Sequence edits to a minibinder for a bacterial DUF2267 domain-containing protein

The target is a DUF2267 domain-containing protein from Bacteria.
Target sequence: MNAAIHAPFEGTIRTTSTWLSELTEGLEWDDPHRAYRALRSVLHALRDRLTVAEAVDLGAQLPMLIRGLYYEGWTPNHKPVRERRREDFLAHIAAAFRDDPEVSPEGVAWAVFEVLQRHVSAGEIGDVKAILPAEIRTLWPRTEAHRGS
Starting binder sequence: GEEEEEKREEKRRLYEALIEELKRLIASTGDEEEKKILKRLKSKVSVFYFVATFLVDDFLSFDDFVSDNSPFSGYLDDDEIEILKALLERIRQ

Folding the sequences together gives this model.
Amino acid sequence: MNAAIHAPFEGTIRTTSTWLSELTEGLEWDDPHRAYRALRSVLHALRDRLTVAEAVDLGAQLPMLIRGLYYEGWTPNHKPVRERRREDFLAHIAAAFRDDPEVSPEGVAWAVFEVLQRHVSAGEIGDVKAILPAEIRTLWPRTEAHRGS
Amino acid sequence: GEEEEEKREEKRRLYEALIEELKRLIASTGDEEEKKILKRLKSKVSVFYFVATFLVDDFLSFDDFVSDNSPFSGYLDDDEIEILKALLERIRQ
């Protein structure tokens, strides 16, 4: 009977739950709070390194709840950010896990990018990767790395 | 208010009981395939509780999650729903 109250949101709740479950599985974590932090930190680091137009295009393909967290705190001014090295990207993620130092920021980035590739169109993923500095593109999964890395 | 706080506490209690029972079943099963199914279900329950409690606020219940007209078709399969219904029934007794 509560289904009618939740009908407008059921799609985004389901898809957000799917993304977080894929992250917990891929990272071999039991804690969905860690998966949420992983998703948020990587999406924010990614978002800030896109042009405004591409950030909006990527956002359009995110589930509604995930789009909300993706835009949280975003301003279009001064984007892409100046910090364009691989280490700068990873430092943003590491800051979100400062209290959890065994977490690999590189592993977190890879896991989130794998989930993105699974759910966002190949064309949009290609557009995003084309804008990123080459050294940040190395954080994205490859077919061989995905299967055996 | 007070009614919403009561629902939130009930959901927390049900969540904790579900997780404990799933842990027990996982530890007691010798079947590798069944163990994989139960581990995935435990993860799905944890993610649902997180989404329903911390991201969307406390208006969703486990009854909504496993209802005959489940709004989460495609997230849980029929076997997973059946397992959860059985566990919830047992916990509430």
Every structure and every binding effect described here is computed, not measured, and experiments could show something different.

The first variant carries a single edit, S43T, on helix 2 of the binder. In the starting design, which serves as the first parent, S43 hydrogen-bonds to target T24. With threonine there, computed binding goes up, and T43 joins the parent. The new side chain rests against target S21 and T24, and the hydrogen bond is no longer seen. Threonine's extra methyl group probably favors this closer, less polar contact.

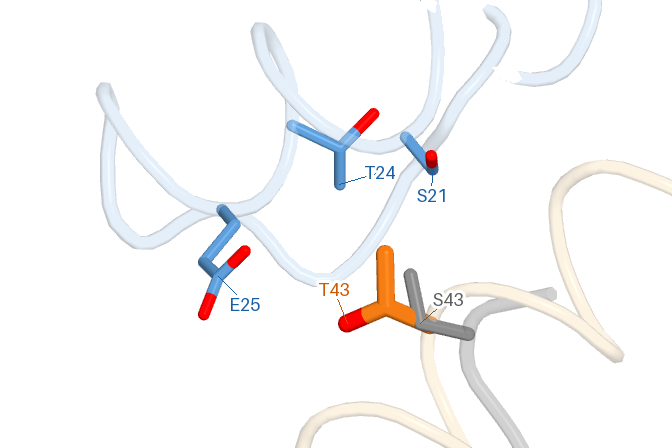
Close-up of S43T, with the old side chain in gray, the new one in orange and target residues S21, T24 and E25 in blue. Throughout, dashed lines are the polar contacts of just the one model drawn; some don't hold up in repeat predictions, and the text doesn't count them.

The next variant joins two edits on helix 2, R40Q/F50Q. In the parent, R40 forms a salt bridge with target E25, while F50 lies against target L20, P32, H33 and Y36. Computed binding goes down sharply, and the parent stays as it was. The model no longer settles on a dependable placement for the binder, so no new contacts can be read. One edit removes a positive charge facing an acid and the other swaps an aromatic ring for a polar chain; either loss could contribute, and the pair does not separate them.

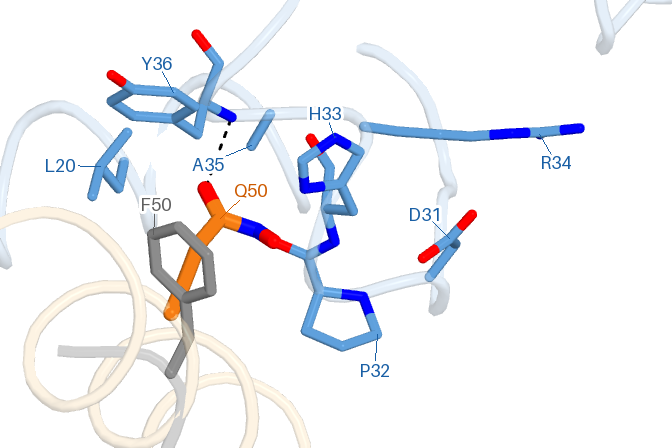
Close-up of F50Q with target residues L20, D31, P32, H33, R34, A35 and Y36.

F59L/P71G changes a loop residue and a residue on helix 4. F59 has no lasting contact with the target in the parent, whereas P71 sits against target E10 and I13. Computed binding goes up, so L59 and G71 are both carried forward. L59 still makes no steady contact, and G71 now hydrogen-bonds through its backbone to target R14. On helix 2, F48 and V51 reach target I13, and V51 also meets T16. Losing the bulk of proline may let the surfaces settle differently, though the two edits cannot be credited separately.

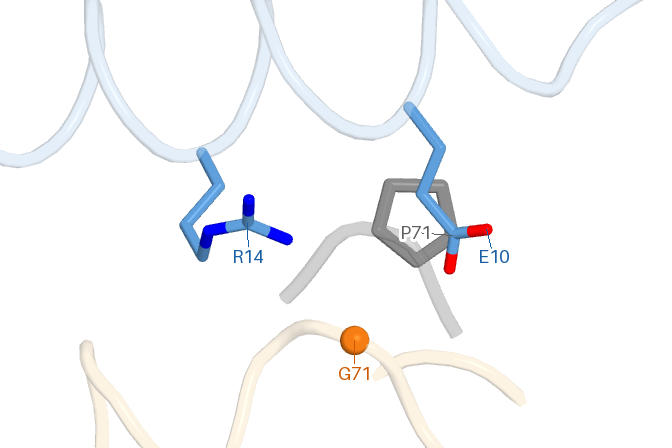
Close-up of P71G, with the old binder laid onto the new pose and target residues E10 and R14 shown.

L55F is a lone edit on helix 2, where L55 nestles against target Y36 and L65. Here computed binding goes down by a large margin, and L55 is retained. F55 still touches both of those residues, and the neighboring F54 gains contact with Y36. Against that, F48 and D58 lose target I13, and Y75 trades its packing against target S21 for a hydrogen bond to it. The larger ring may crowd a space that suits leucine, but these contacts explain the size of the fall only in part.

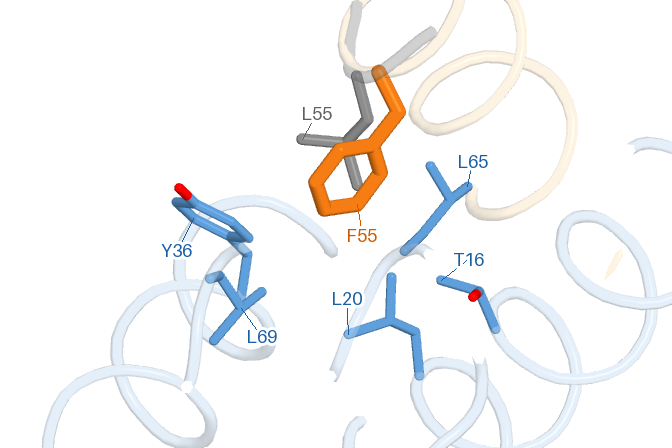
Close-up of L55F with target residues T16, L20, Y36, L65 and L69.

In L59P/D64Y, the first edit returns to loop position 59 and the second falls on helix 3. Neither L59 nor D64 has a steady target contact in the parent. Computed binding goes up, and P59 and Y64 enter the parent together. P59 remains free of the target, while Y64 lightly meets target E10. Elsewhere, V51 gains S17, and Y75 gains contact with R14 and a hydrogen bond to S21; D58 loses I13, F72 loses R14, and the backbone bond from G71 to R14 disappears. Removing a negative charge near acidic E10 may help, although the share due to each edit is unknown.

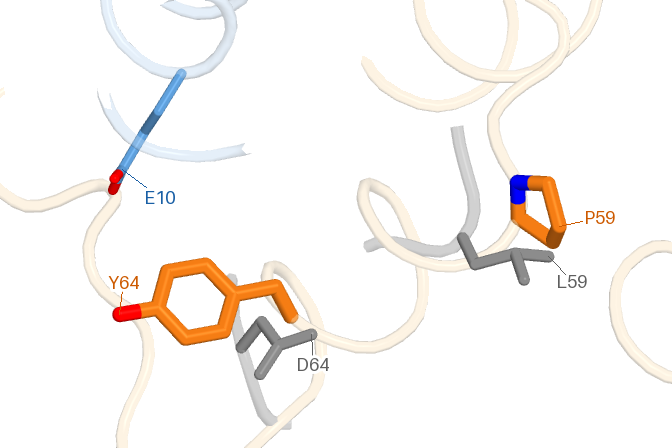
Close-up of D64Y and L59P with target residue E10.

D58Q/G71I/F72Y/Y75Q edits one loop residue and three positions on helix 4. In the parent, D58 grazes target H6, G71 grazes R14, and F72 lightly meets E10 and R14. Y75 does more, lying against R14, S17 and T18 and hydrogen-bonding to S21. The result is a steep drop: computed binding goes down, and none of the edits is kept. Q58 loses its touch, I71 presses on E10 and I13, and Y72 contacts and hydrogen-bonds to S17. The side chain of Q75 hydrogen-bonds to the backbone of R14 and to T18, while F48 and V51 lose I13 and V51 also loses T16. Giving up the aromatic ring at 75 may matter, but four edits at once leave the cause open.

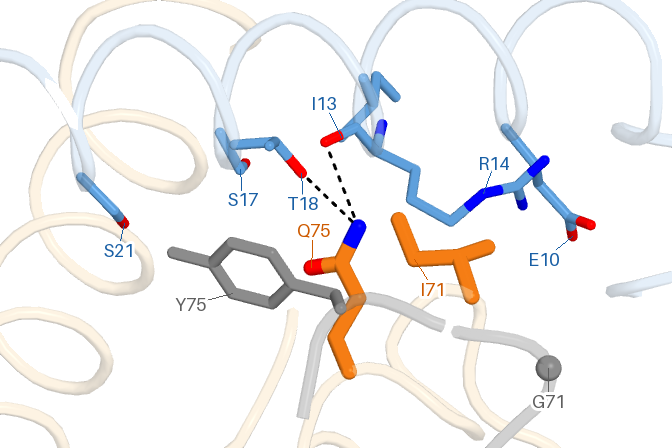
Close-up of Y75Q and G71I with target residues E10, I13, R14, S17, T18 and S21.

V56F/D58L places a larger side chain on helix 2 and a nonpolar one in the loop after it. V56 sits against target I13 and L65, and D58 only skims H6. Computed binding goes down, again by a wide margin, leaving the parent unchanged. F56 keeps both of its predecessor's contacts, and L58 lightly meets I5, H6 and I13. Polar links even appear, from K42 to D30, from Y64 to E10 and from the backbone of G71 to R14. Yet F48 loses I13, and V51 loses I13 and T16. The bulk of phenylalanine may push the helix off these residues, though D58L could share the blame.

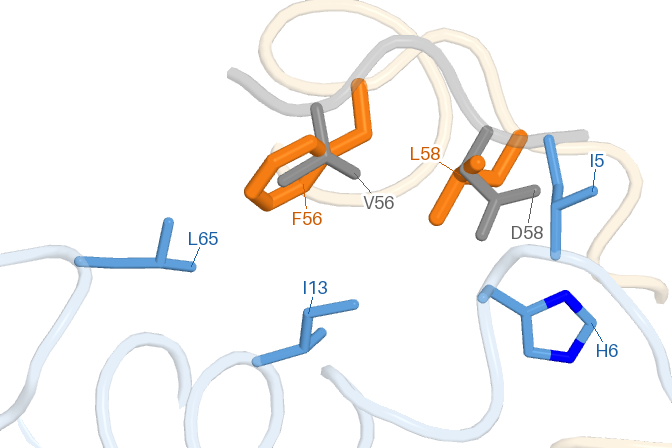
Close-up of V56F and D58L with target residues I5, H6, I13 and L65.

V56A/R92M trims the same helix 2 position and edits helix 5, where R92 has no steady contact with the target. V56 again starts against target I13 and L65. Computed binding stays level, so the parent is not replaced. A56 keeps I13 but loses L65, F54 lets go of H33, and M92 remains clear of the target. The smaller side chain offers less surface, yet the model shows no net cost for the pair.

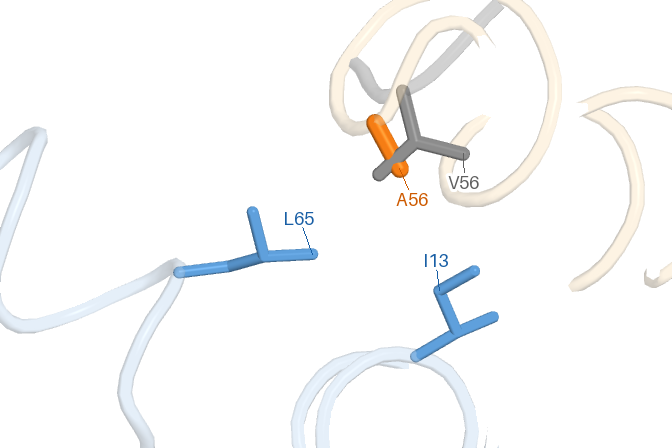
Close-up of V56A with target residues I13 and L65.

Y64W/F72I exchanges one aromatic residue for another on helix 3 and replaces an aromatic with an aliphatic one on helix 4. In the parent, Y64 brushes target E10, and F72 brushes E10 and R14. There is no clear change in computed binding, and the parent stands. W64 settles against H6 and E10, while I72 has no steady contact. Tryptophan's larger surface may offset what is lost at 72, though only the combined effect is known.

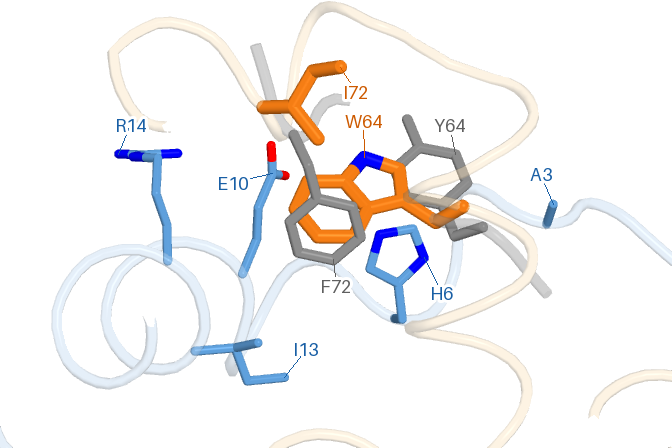
Close-up of Y64W and F72I with target residues A3, H6, E10, I13 and R14.

V47I lengthens a side chain on helix 2 that lies against target S17, L20 and S21. Computed binding is about even with the parent, which keeps V47. I47 holds those contacts and extends to T24 and P32, as its extra carbon would allow. Other contacts shift: T43 swaps S21 for D30, L55 gains L65, V51 loses S17 and F54 loses H33. These exchanges may cancel out.

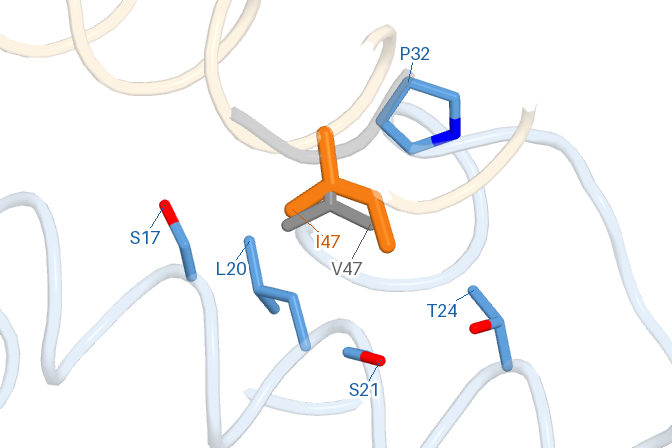
Close-up of V47I with target residues S17, L20, S21, T24 and P32.

V47A/F50L shortens that side chain and replaces the phenylalanine a turn further along helix 2. V47 begins with the contacts just described, and F50 with target L20, P32, H33 and Y36. Computed binding goes down, and both edits are dropped. A47 still meets S17, L20 and S21, but L50 reaches only P32 and H33. F48 gains S17, and Y75 loses its hydrogen bond to S21. The loss of an aromatic ring beside H33 and Y36 is a plausible reason, with V47A as a possible contributor.

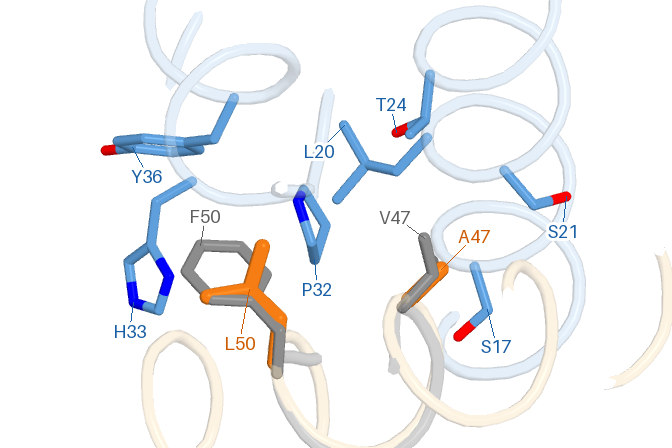
Close-up of V47A and F50L with target residues S17, L20, S21, T24, P32, H33 and Y36.

S46K puts a long, positively charged side chain on helix 2 where S46 lightly meets target P32. Computed binding goes down, and S46 stays. This happens even though K46 forms a salt bridge with D30, hydrogen-bonds to its backbone and lies against both D30 and P32. K42 also pairs with D30, and Y64 and the backbone of G71 hydrogen-bond to E10, while T43 loses S21 and Y75 loses R14. The contacts do not explain the decline; on charge alone, the edit looks favorable.

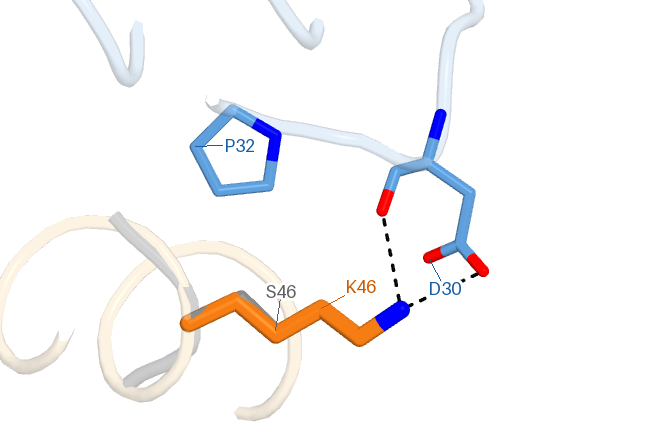
Close-up of S46K with target residues D30 and P32.

S28E adds a negative charge on helix 1, at a position with no steady target contact. Computed binding is essentially unchanged, and the parent keeps S28. E28 also stays clear of the target, and the only gain is a hydrogen bond from the backbone of S73 to R14. Distance from the target probably accounts for the small effect.

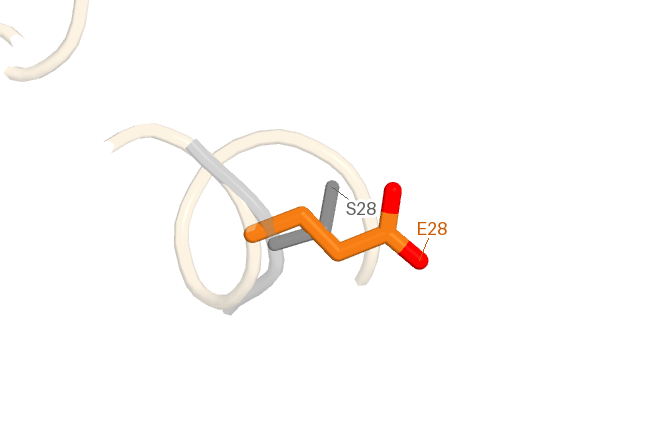
Close-up of S28E, with no target residue close enough to be drawn.

K44Y/F50Y introduces two tyrosines on helix 2. K44 grazes target S21, and F50 holds L20, P32, H33 and Y36. The variant matches the parent in computed binding and does not displace it. Y50 keeps P32, H33 and Y36 and hydrogen-bonds to H33, but loses L20; Y44 lightly touches S17 and S21. V47 gains P32, F48 gains S17 and L55 gains L65, while V51 loses S17, F54 loses H33 and Y75 loses R14. Tyrosine keeps the aromatic ring, which may be why the change at 50 is tolerated here.

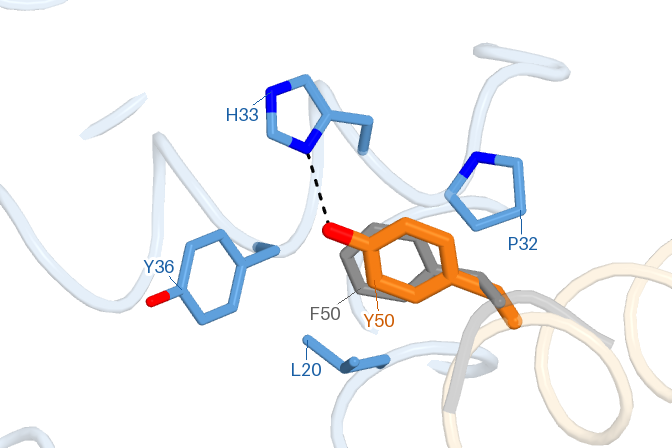
Close-up of F50Y with target residues L20, P32, H33 and Y36.

T43S/S46R/L60I/S61M spans helix 2 and the loop that follows. In the parent, T43 lies against target S21 and T24, S46 skims P32, L60 rests on H6, and S61 skims I13. Computed binding goes down heavily, and all four edits are set aside. S43 hydrogen-bonds to T24, and R46 hydrogen-bonds to the backbone of D30 while contacting D30 and P32. I60 only grazes H6, M61 covers H6 and I13, and F54 gains Y36; V51 loses T16 and V56 loses L65. The long arginine may disturb the fit at 46, but the set does not isolate it.

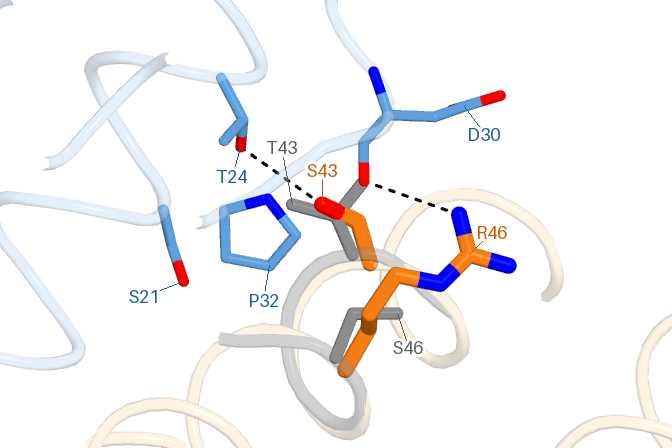
Close-up of S46R and T43S with target residues S21, T24, D30 and P32.

T43P/S46L/V47T/F50Y keeps to helix 2. The parent residues are T43 against target S21 and T24, S46 lightly on P32, V47 against S17, L20 and S21, and F50 against L20, P32, H33 and Y36. Computed binding goes down by a large amount, and the parent remains. P43 moves to E25, and L46 meets D30 and P32. T47 and Y50 keep their predecessors' contacts, with Y50 adding a hydrogen bond to H33. K42 pairs with D30 and the backbone of G71 bonds to R14, but R40 loses its salt bridge with E25. Proline tends to disrupt a helix, so T43P is a likely contributor, though not a proven one.

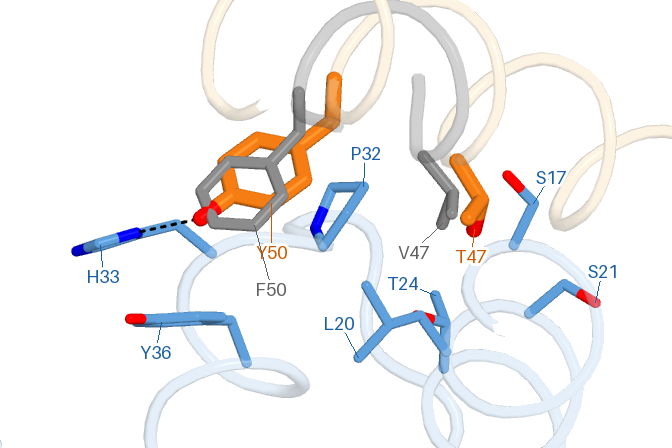
Close-up of F50Y and V47T with target residues S17, L20, S21, T24, P32, H33 and Y36.

V47I/V56A/L60V/S73N combines two helix 2 edits with one in the loop and one on helix 4. V47 lies against target S17, L20 and S21, V56 against I13 and L65, and L60 against H6, while S73 skims R14. Computed binding goes up, and all four edits become part of the parent. I47 and A56 retain their predecessors' contacts, V60 lightly meets H6 and I13, and N73 has no steady contact. T43 exchanges S21 for D30, and A52 and D58 gain I13; V51 loses S17 and F54 loses H33. The smaller alanine may let the helix sit closer to I13. V47I alone and V56A beside R92M were both neutral, so the gain may depend on the combination or on the other edits.

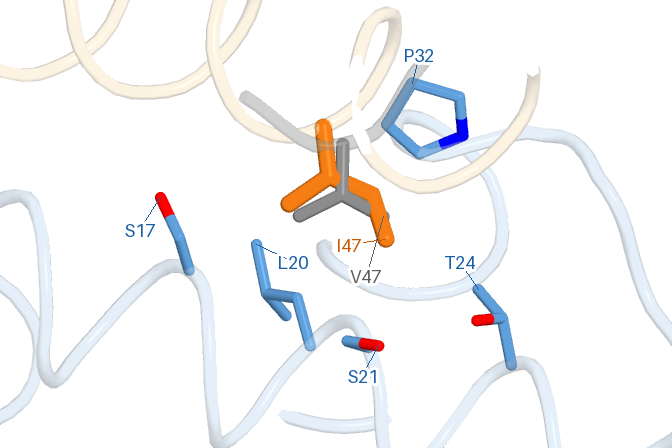
Close-up of V47I with target residues S17, L20, S21, T24 and P32.

R40H/A56L returns to two helix 2 positions in the updated parent, where R40 forms its salt bridge with target E25 and A56 touches I13 and L65. Computed binding goes down strongly, and R40 and A56 stay. H40 still hydrogen-bonds to E25 and lies against it, but the salt bridge is gone. L56 keeps only I13, T43 trades D30 for E25, and A52 and D58 lose I13. Added bulk at 56 may force the helix away from I13, though the change at 40 could matter as much.

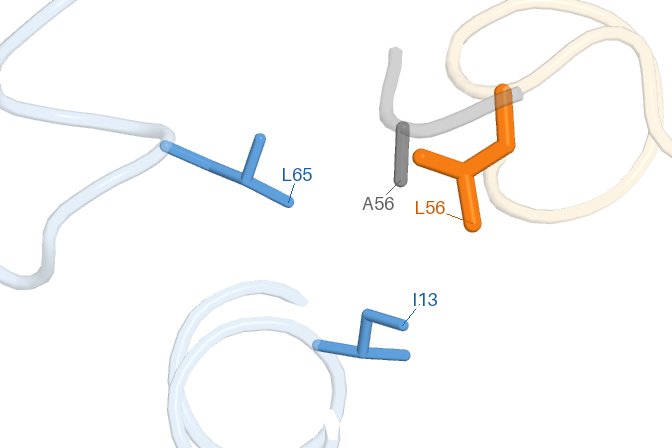
Close-up of A56L with target residues I13 and L65.

The overall best is therefore the parent that took up V47I/V56A/L60V/S73N. Relative to the starting design it carries S43T/V47I/V56A/F59P/L60V/D64Y/P71G/S73N, and its computed binding is far higher.
Final binder sequence: GEEEEEKREEKRRLYEALIEELKRLIASTGDEEEKKILKRLKTKVSIFYFVATFLADDPVSFDYFVSDNSGFNGYLDDDEIEILKALLERIRQ

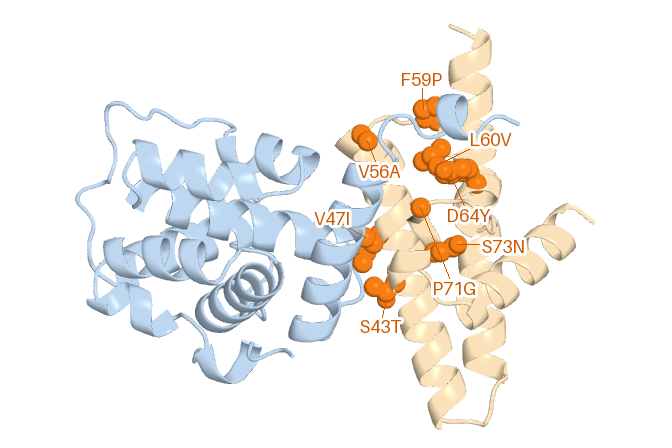
The whole final complex, with the target in pale blue, the binder in pale orange and the side chains that differ from the start as orange spheres.

The predictions favor a binder whose helix 2 carries most of the interface. Position 50 wants an aromatic side chain against target L20, P32, H33 and Y36: phenylalanine is the safest choice, tyrosine is tolerated in one pairing, and the variants with glutamine or leucine lose ground. Position 40 favors arginine opposite E25, since both variants without it fall far, though each carries a second edit. Leucine suits 55, where phenylalanine alone is costly. Position 56 favors a small side chain near I13 and L65; alanine and valine serve, while the variants with leucine or phenylalanine do badly.

At 43, threonine improves on serine in the starting design, and proline is best avoided. Valine or isoleucine fits 47 against S17, L20 and S21. Serine is preferred at 46: lysine alone lowers computed binding despite its salt bridge with D30, and the sets containing arginine or leucine also fail. A new polar contact is therefore no guarantee of a gain.

On the other side of the interface, an aromatic residue at 64 can meet E10, and glycine at 71 works with a backbone hydrogen bond to the same residue. Tyrosine at 75 lies against S17, T18 and S21 and is worth keeping, although its replacement was tried only among other edits. Position 72 seems more forgiving, with isoleucine tolerated beside Y64W. Edits far from the target, such as S28E, appear to matter little.